# Editing a minibinder against a CoA-binding domain-containing protein

The target is a CoA-binding domain-containing protein: MTTLDPIDQFLQGNVFAVVGASDNRQKYGNKVLMAYLKSGYRAIPVNPTADEIEGQVVYPNLSAIAEPVHGVSVITPPSVTEKVVREAIDLGIQHIWLQPGAESETAIRIAQEAGVEMLHSGPCLLVALALR

The starting minibinder is: DEEEEEKKAIQKLLSYVVMFLGGDGGYEHPIENFLEYYYSKDFAKAFVAKLVDIRNSKDEKERKKLIKEFLEIVKENNPEIYKKLVKVIKFMQ

Predicted structure:
């Protein structure tokens, strides 16, 4: 356990939601979704308006997902991040990874107070998976 | 230890590069500061200038050409960063 870094702990699950997933292959939200899929994880895109992204069924929010979600990758503006984190906590999701640019001091504090495991302010998911 | 700290720092640099190329910009200062601190001003400036060229490219052909030029600059200055950057760029495709 002392040798397992926080990223390895996050990646011990198999089902991840990608909030801020995009059908635009140039956007980071698309690259994060594809990074999960290429690595063999089940990745569930969450986007308020799309129906399908990269062959995956899209859900409008975390609450719409009918299966257990191990962890959430968040790729949203900070004000939206706060709302996503509150929703994840209310759903009992124990693992959250704020991607670069999504960090909100309020969201980080809320997760800390709720005892949720949160990755933030470090390397992004894509680099972590690409170098494994 | 110092080796592990350097690995984490390089991963953070690579994350800044990924975010810079992902379209929104805003990471040129952290990239430049990292490379100036660990390597040189000349390398840092060349690195960032080429990233800006790539982001501003108008089509896929120009983008691919600029990525090749960028990787040659990185290879000439730091083979370890080059090897990891190649892995990251291929993974992004």
């Amino acid at each position: 356990m002392t040798t397992l870094d926080p990223i390895d702990q996050f990646l011990q699950g198999n089902v991840f939601a990608v909030v801020g997933a995009s059908d635009n292959r140039q956007k980071y939200g698309n690259k994060v979704l594809m990074a999960y899929l290429k690595s063999g994880y089940r990745a569930i895109p969450v986007n308020p308006t799309a129906d399908e992204i990269e062959g995956q069924v899209v859900y409008p929010n975390l609450s719409a997902i009918a299966e257990p979600v191990h962890g959430v990758s968040v790729i949203t503006p900070p004000s939206v991040t706060e709302k996503v984190v509150r929703e994840a906590i209310d759903l009992g999701i124990q693992h959250i990874w704020l991607q670069p640019g999504a960090e909100s001091e309020t969201a980080i504090r809320i997760a800390q107070e709720a005892g949720v495991e949160m990755l933030h302010s470090g390397p992004c998911l894509l680099v972590a998976l690409a170098l494994r | 230890d110092e080796e592990e700290e350097e690995k984490k720092a390089i991963q953070k640099l690579l994350s800044y590069v990924v975010m810079f190329l992902g379209g929104d910009g805003g990471y040129e200062h952290p990239i430049e500061n990292f490379l100036e601190y660990y390597y040189s001003k000349d390398f840092a400036k060349a690195f960032v200038a080429k990233l800006v060229d790539i982001r501003n490219s108008k089509d896929e052909k120009e983008r691919k050409k600029l990525i090749k030029e960028f990787l040659e600059i990185v290879k000439e200055n730091n083979p370890e960063i080059y090897k990891k950057l190649v892995k990251v760029i291929k993974f992004m495709q």

All structures and binding changes here are computed predictions, not laboratory measurements.

## K8M and Q11M

What do two methionines do in the binder's first helix? They are predicted to boost binding. Lys8 had no steady contact, whereas Met8 rests on target Pro123. Met11 keeps Gln11's contact with target Val127 and trades Leu131 for Pro123 and Ala128. Flexible, nonpolar side chains plausibly suit this hydrophobic patch. This mutant becomes the parent, on which further edits are made.

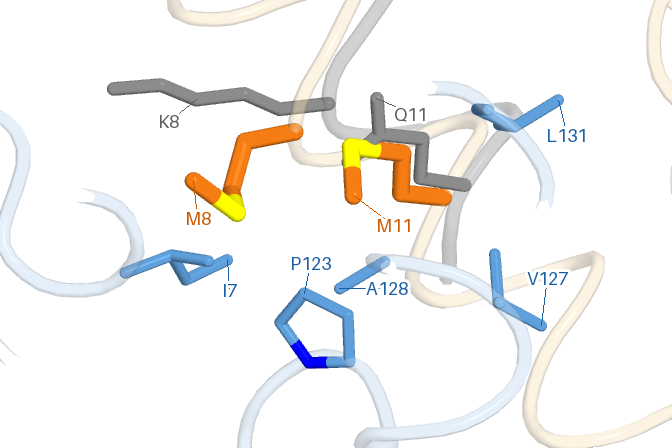
K8M and Q11M near target Pro123 and Val127, with old side chains gray, new ones orange and target residues blue. The close-ups each come from a single predicted structure, whose polar contacts are dashed; some don't hold up in repeat predictions, and the text doesn't count them.

## M8R and S15A

How do arginine and alanine fare in the same helix? Predicted affinity falls, so the parent stays. Arg8 lets go of target Pro123. Ala15 does too, and without a hydroxyl it loses Ser15's hydrogen bond to the target's Cys124 backbone. Either edit could be responsible.

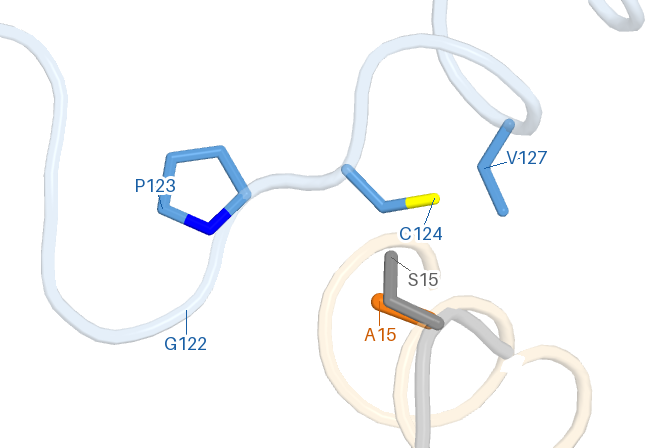
S15A beside target Pro123 and Cys124.

## K84L and F91S

What if helix 5 takes a leucine and a serine? The pair is computed to be strongly unfavorable and is dropped. Leu84 meets target Leu131, as lysine did. Phe91, however, lay against target Ala35, Leu126, Leu129 and Ala130, while little Ser91 only grazes Ala130. Vacating that hydrophobic site is the likelier cause.

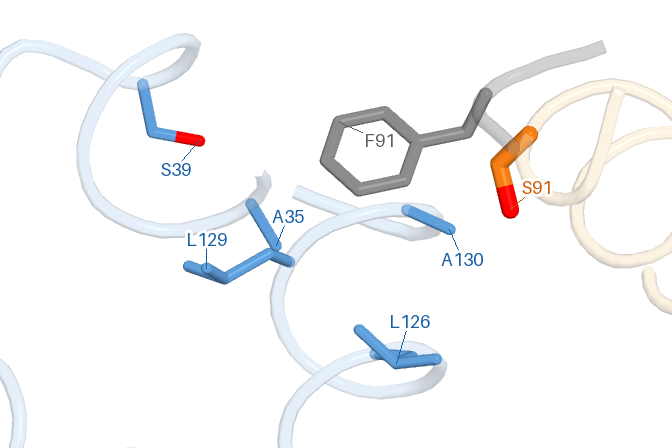
F91S among target Ala35, Leu126, Leu129 and Ala130.

## M11V, K12N and A49K

How does the binder respond to two edits in helix 1 and one in helix 3? They are expected to reduce affinity and are not kept. The shorter Val11 retains target Pro123 and adds Ile7, but gives up Val127 and Ala128. Asn12 lacks Lys12's hydrogen bond to the target's Ser121 backbone. Binder position 49 makes no steady contact either way.

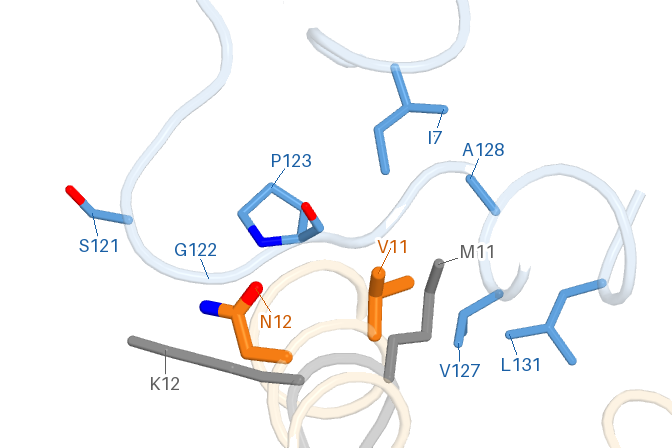
M11V and K12N near target Ile7, Ser121, Pro123 and Val127.

## M19Y, Y27W and V88I

What comes of enlarging three side chains? This mutant is predicted to diminish binding, and the parent stands. Tyr19 adds target Cys124 to its contacts, and Ile88 adds target Ala130. In a binder loop, Trp27 stays on target Pro100 but loses tyrosine's hydrogen bond to the Gly101 backbone. With packing mostly gained, the contacts do not readily explain the result.

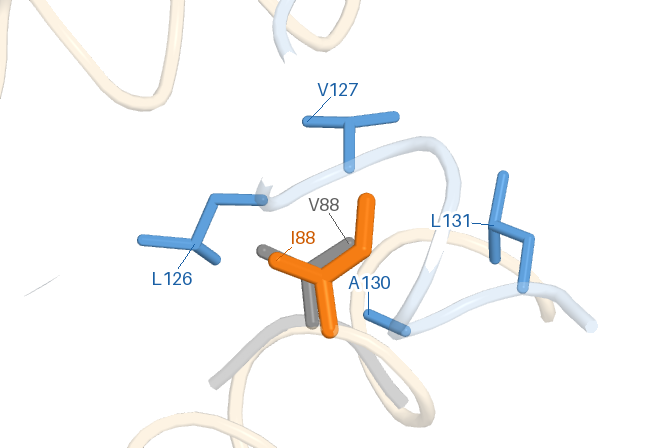
V88I beside target Val127, Ala130 and Leu131.

## G22Q, Y27R and V88A

What about two long polar residues and an alanine? Predicted affinity falls sharply, and the edits are discarded. Gln22 gains a hydrogen bond to target Lys31, but Arg27 only brushes target Pro100 and Gly101. Where Val88 sat against target Val127 and Leu131, Ala88 scarcely reaches the surface. The lost nonpolar packing may outweigh the new bond.

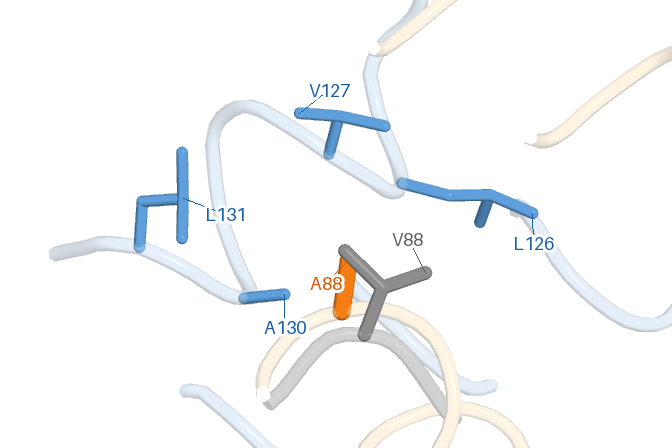
V88A near target Val127, Ala130 and Leu131.

## M11L and S15E

How do leucine and glutamate suit helix 1? Together they are computed to be unfavorable, leaving the parent in place. Leu11 merely skims target Val127 and Leu131. Glu15 touches target Pro100 and Cys124, but forfeits serine's hydrogen bond to the Cys124 backbone and brings a charge to a largely nonpolar spot. Both changes may contribute.

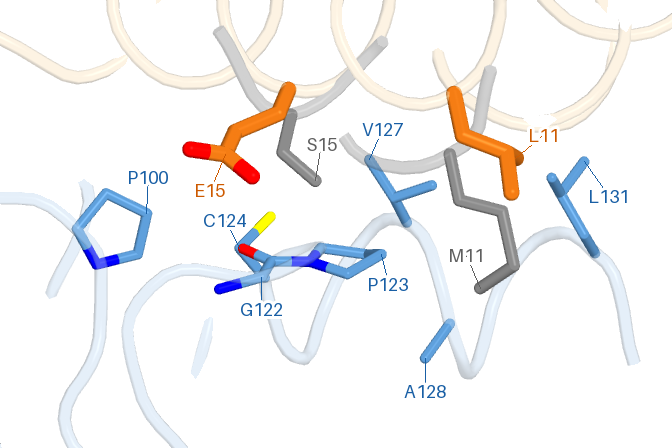
M11L and S15E with target Pro100, Cys124, Val127 and Leu131.

## K84M and Q93L

What happens when two residues toward the binder's C-terminus turn hydrophobic? Predicted affinity rises, making this mutant the parent. Met84 lies on target Leu131 as Lys84 did, and binder Met11 now reaches that leucine too. Leu93, like glutamine, hardly touches target Lys38. An uncharged neighbor may suit Leu131, though the contacts change little.

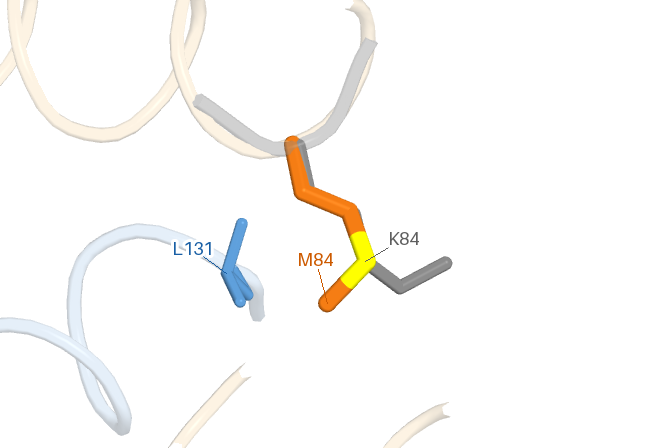
K84M beside target Leu131.

## K12Q and L93A

Does it matter if Lys12 becomes glutamine and the terminal residue shrinks? Predicted affinity is about the same, so the parent is retained. Gln12 hydrogen-bonds to the target backbone at Gly122 instead of Ser121, perhaps an even exchange. Ala93 bonds to target Lys38 through its own backbone, which requires no large side chain.

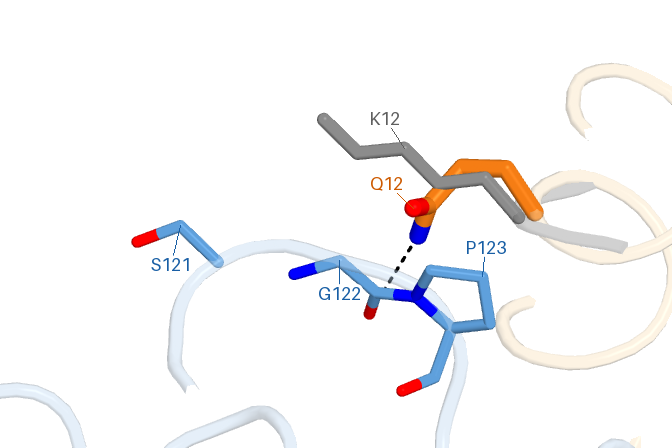
K12Q next to target Ser121, Gly122 and Pro123.

## M11I and G22Y

What do isoleucine and tyrosine bring to helix 1? They are expected to reduce affinity and are set aside. Ile11, branched near the backbone like valine, also settles on target Ile7 and Pro123, abandoning Val127, Ala128 and Leu131. Tyr22 leans on target Lys31, but the backbone hydrogen bond between Gly22 and target Tyr28 disappears.

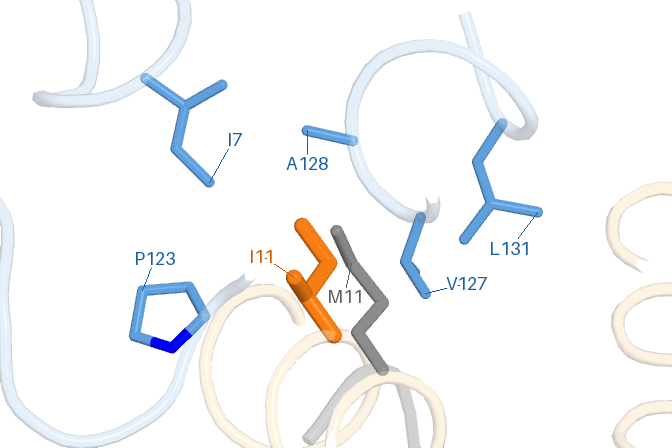
M11I among target Ile7, Pro123, Val127 and Ala128.

## M11I and F91V

And if that isoleucine is paired with valine at position 91? The combination is predicted to diminish binding greatly, and the parent stays. Ile11 shifts as before. Of Phe91's target partners, Val91 keeps only Ala130, losing Ala35, Lys38, Leu126 and Leu129. Valine is hydrophobic, but appears too short to span this site.

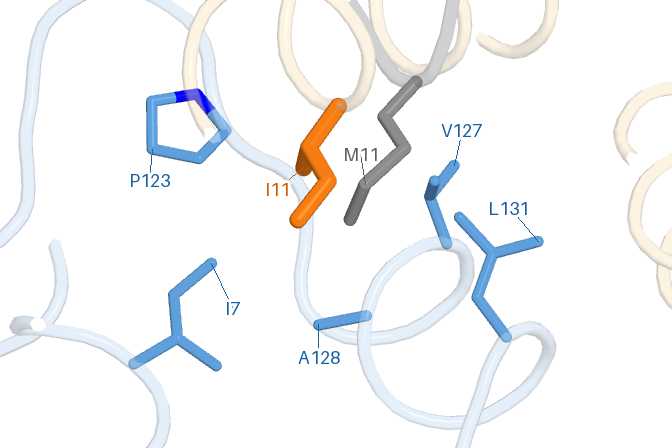
M11I with target Ile7, Pro123, Val127 and Leu131.

## M84Y and M92T

How does helix 5 fare with its methionines replaced? Predicted affinity falls, and neither edit is kept. Tyr84 still meets target Leu131. Thr92 holds on to target Leu126 but no longer reaches Lys31, so the shorter, more polar side chain may account for some of the decline.

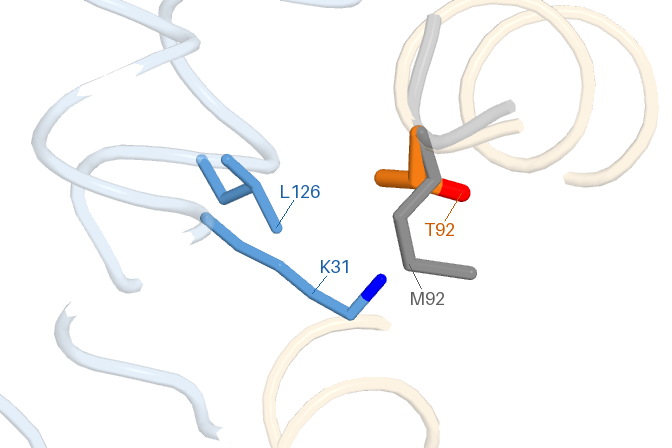
M92T near target Lys31 and Leu126.

## L14I and Y27F

What do two conservative swaps change? They are computed to be roughly neutral, and the parent carries on. Ile14 touches target Val127, as leucine did. Phe27 keeps a ring on target Pro100 but cannot hydrogen-bond to Gly101 as tyrosine's hydroxyl did, suggesting that this bond is dispensable.

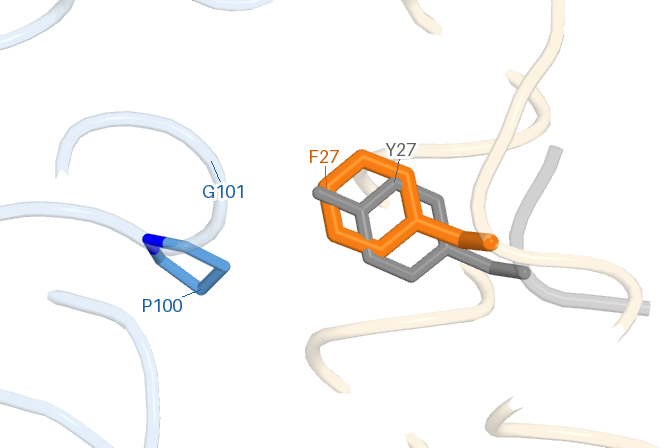
Y27F beside target Pro100 and Gly101.

## F91M and M92L

What follows from exchanging two neighboring hydrophobic residues for others? Predicted affinity holds about level, with no change of parent. Met91 covers target Ala35, Leu126, Leu129 and Ala130, so a long nonpolar chain can apparently stand in for the ring. Leu92 leaves target Leu126 but stays on Lys31, adding a hydrogen bond from its own backbone.

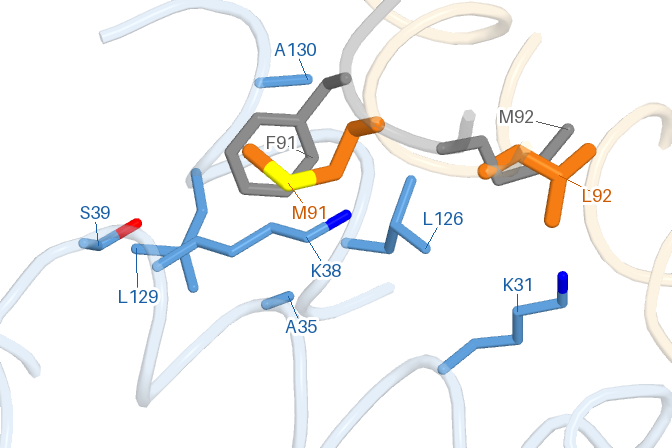
F91M and M92L among target Lys31, Ala35, Leu126 and Leu129.

## G22S, Y27F and K87R

How does Y27F do alongside a new serine and arginine? The trio is expected to enhance affinity, and this mutant becomes the parent. Ser22 preserves the backbone hydrogen bond with target Tyr28 while nestling against Tyr28 and Lys31. Arg87 keeps lysine's contact with target Leu131 and adds a hydrogen bond to its backbone. Phe27 remains on target Pro100. The added contacts are plausible contributors, though no edit is isolated.

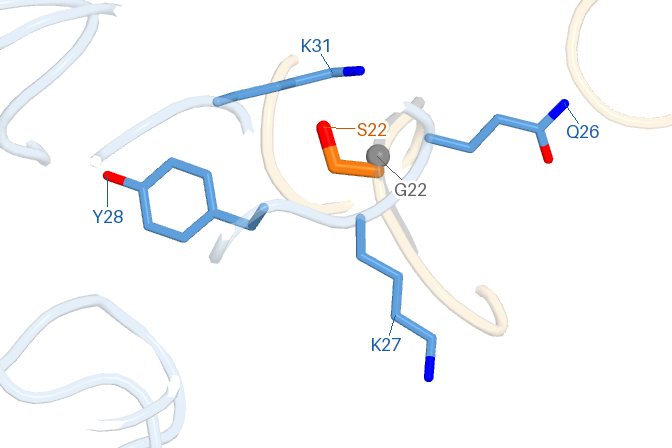
G22S near target Tyr28 and Lys31.

## M84I and M92L

What if branched hydrophobic residues replace the helix 5 methionines? The change is computed to be unfavorable, so the parent stands. Ile84 still contacts target Leu131, but Leu92 loses target Leu126 and finds no steady partner. Binder Met11, Leu14 and Val88 also shed contacts. M92L was tolerated alongside F91M, so its effect may depend on context, or M84I may be the cause.

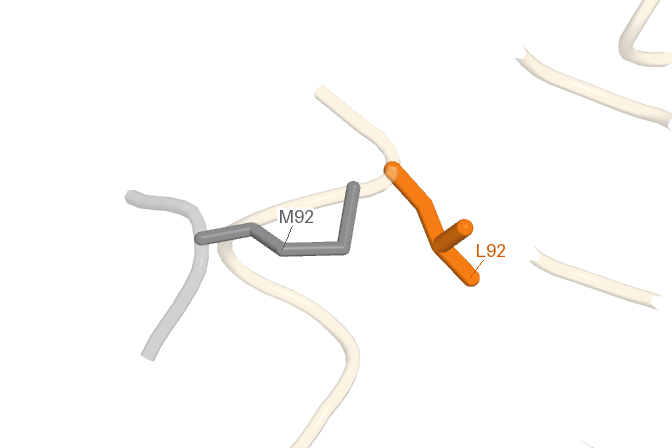
M92L, with the old binder overlaid on the new pose and no target residue near enough to draw.

## K7W and M11F

How do two aromatic residues fare in helix 1? Predicted affinity falls steeply, and both are dropped. Trp7 rests on target Leu131, which Lys7 only grazed. Phe11 keeps methionine's partners and adds target Ile7. Binder Lys12 loses its hydrogen bond to target Ser121, but the contacts hardly explain so large a decline.

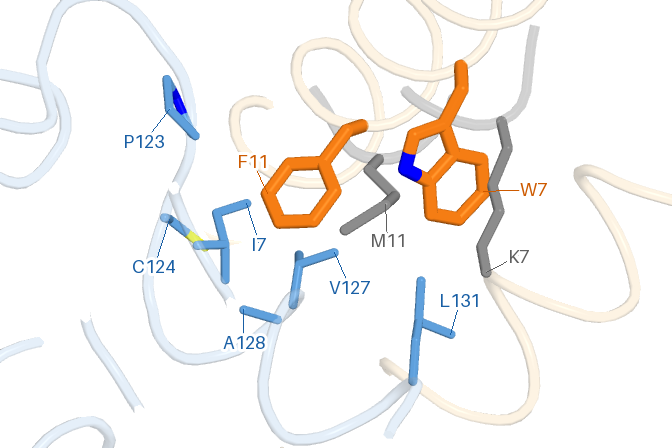
K7W and M11F near target Ile7, Pro123, Val127 and Leu131.

## The resulting design

The best design carries K8M, Q11M, G22S, Y27F, K84M, K87R and Q93L, and is predicted to bind far better than the starting minibinder.

Its sequence is: DEEEEEKMAIMKLLSYVVMFLSGDGGFEHPIENFLEYYYSKDFAKAFVAKLVDIRNSKDEKERKKLIKEFLEIVKENNPEIYKMLVRVIKFML

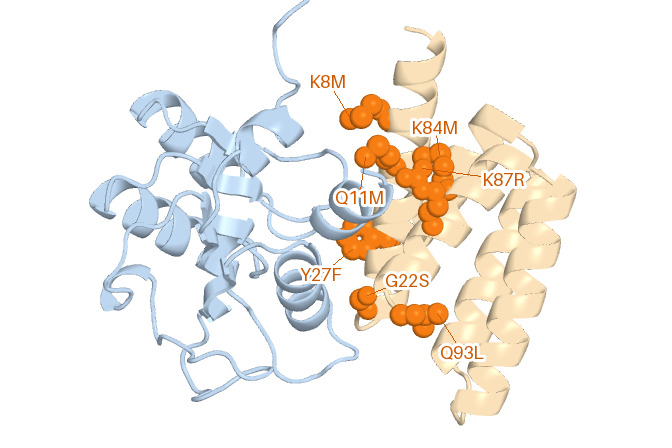
The final complex, with the target pale blue, the binder pale orange and side chains that differ from the start as orange spheres.

## What this target wants

The predictions favor nonpolar coverage of the target from Pro123 to Leu131, supplied by binder helices 1 and 5. Because edits came in groups, preferences at single positions are inferences.

In the binder's helix 1, methionine is favored at positions 8 and 11. Every mutant replacing Met11, whether with valine, leucine, isoleucine or phenylalanine, loses predicted affinity. Small serines suit positions 15 and 22, where hydrogen bonds reach the target backbone, and lysine or glutamine can supply another from position 12. In the following loop, phenylalanine or tyrosine at 27 covers target Pro100.

In helix 5, position 91 calls for a large hydrophobic side chain, phenylalanine or methionine. Binder Met84, Arg87 and Val88 gather around target Leu131, while Met92 reaches target Leu126.

The predictions argue against small residues at binder positions 88 and 91, and against the charged replacements tried at 8, 15 and 27. They also disfavor bulk for its own sake, since larger side chains can add contacts while computed affinity falls.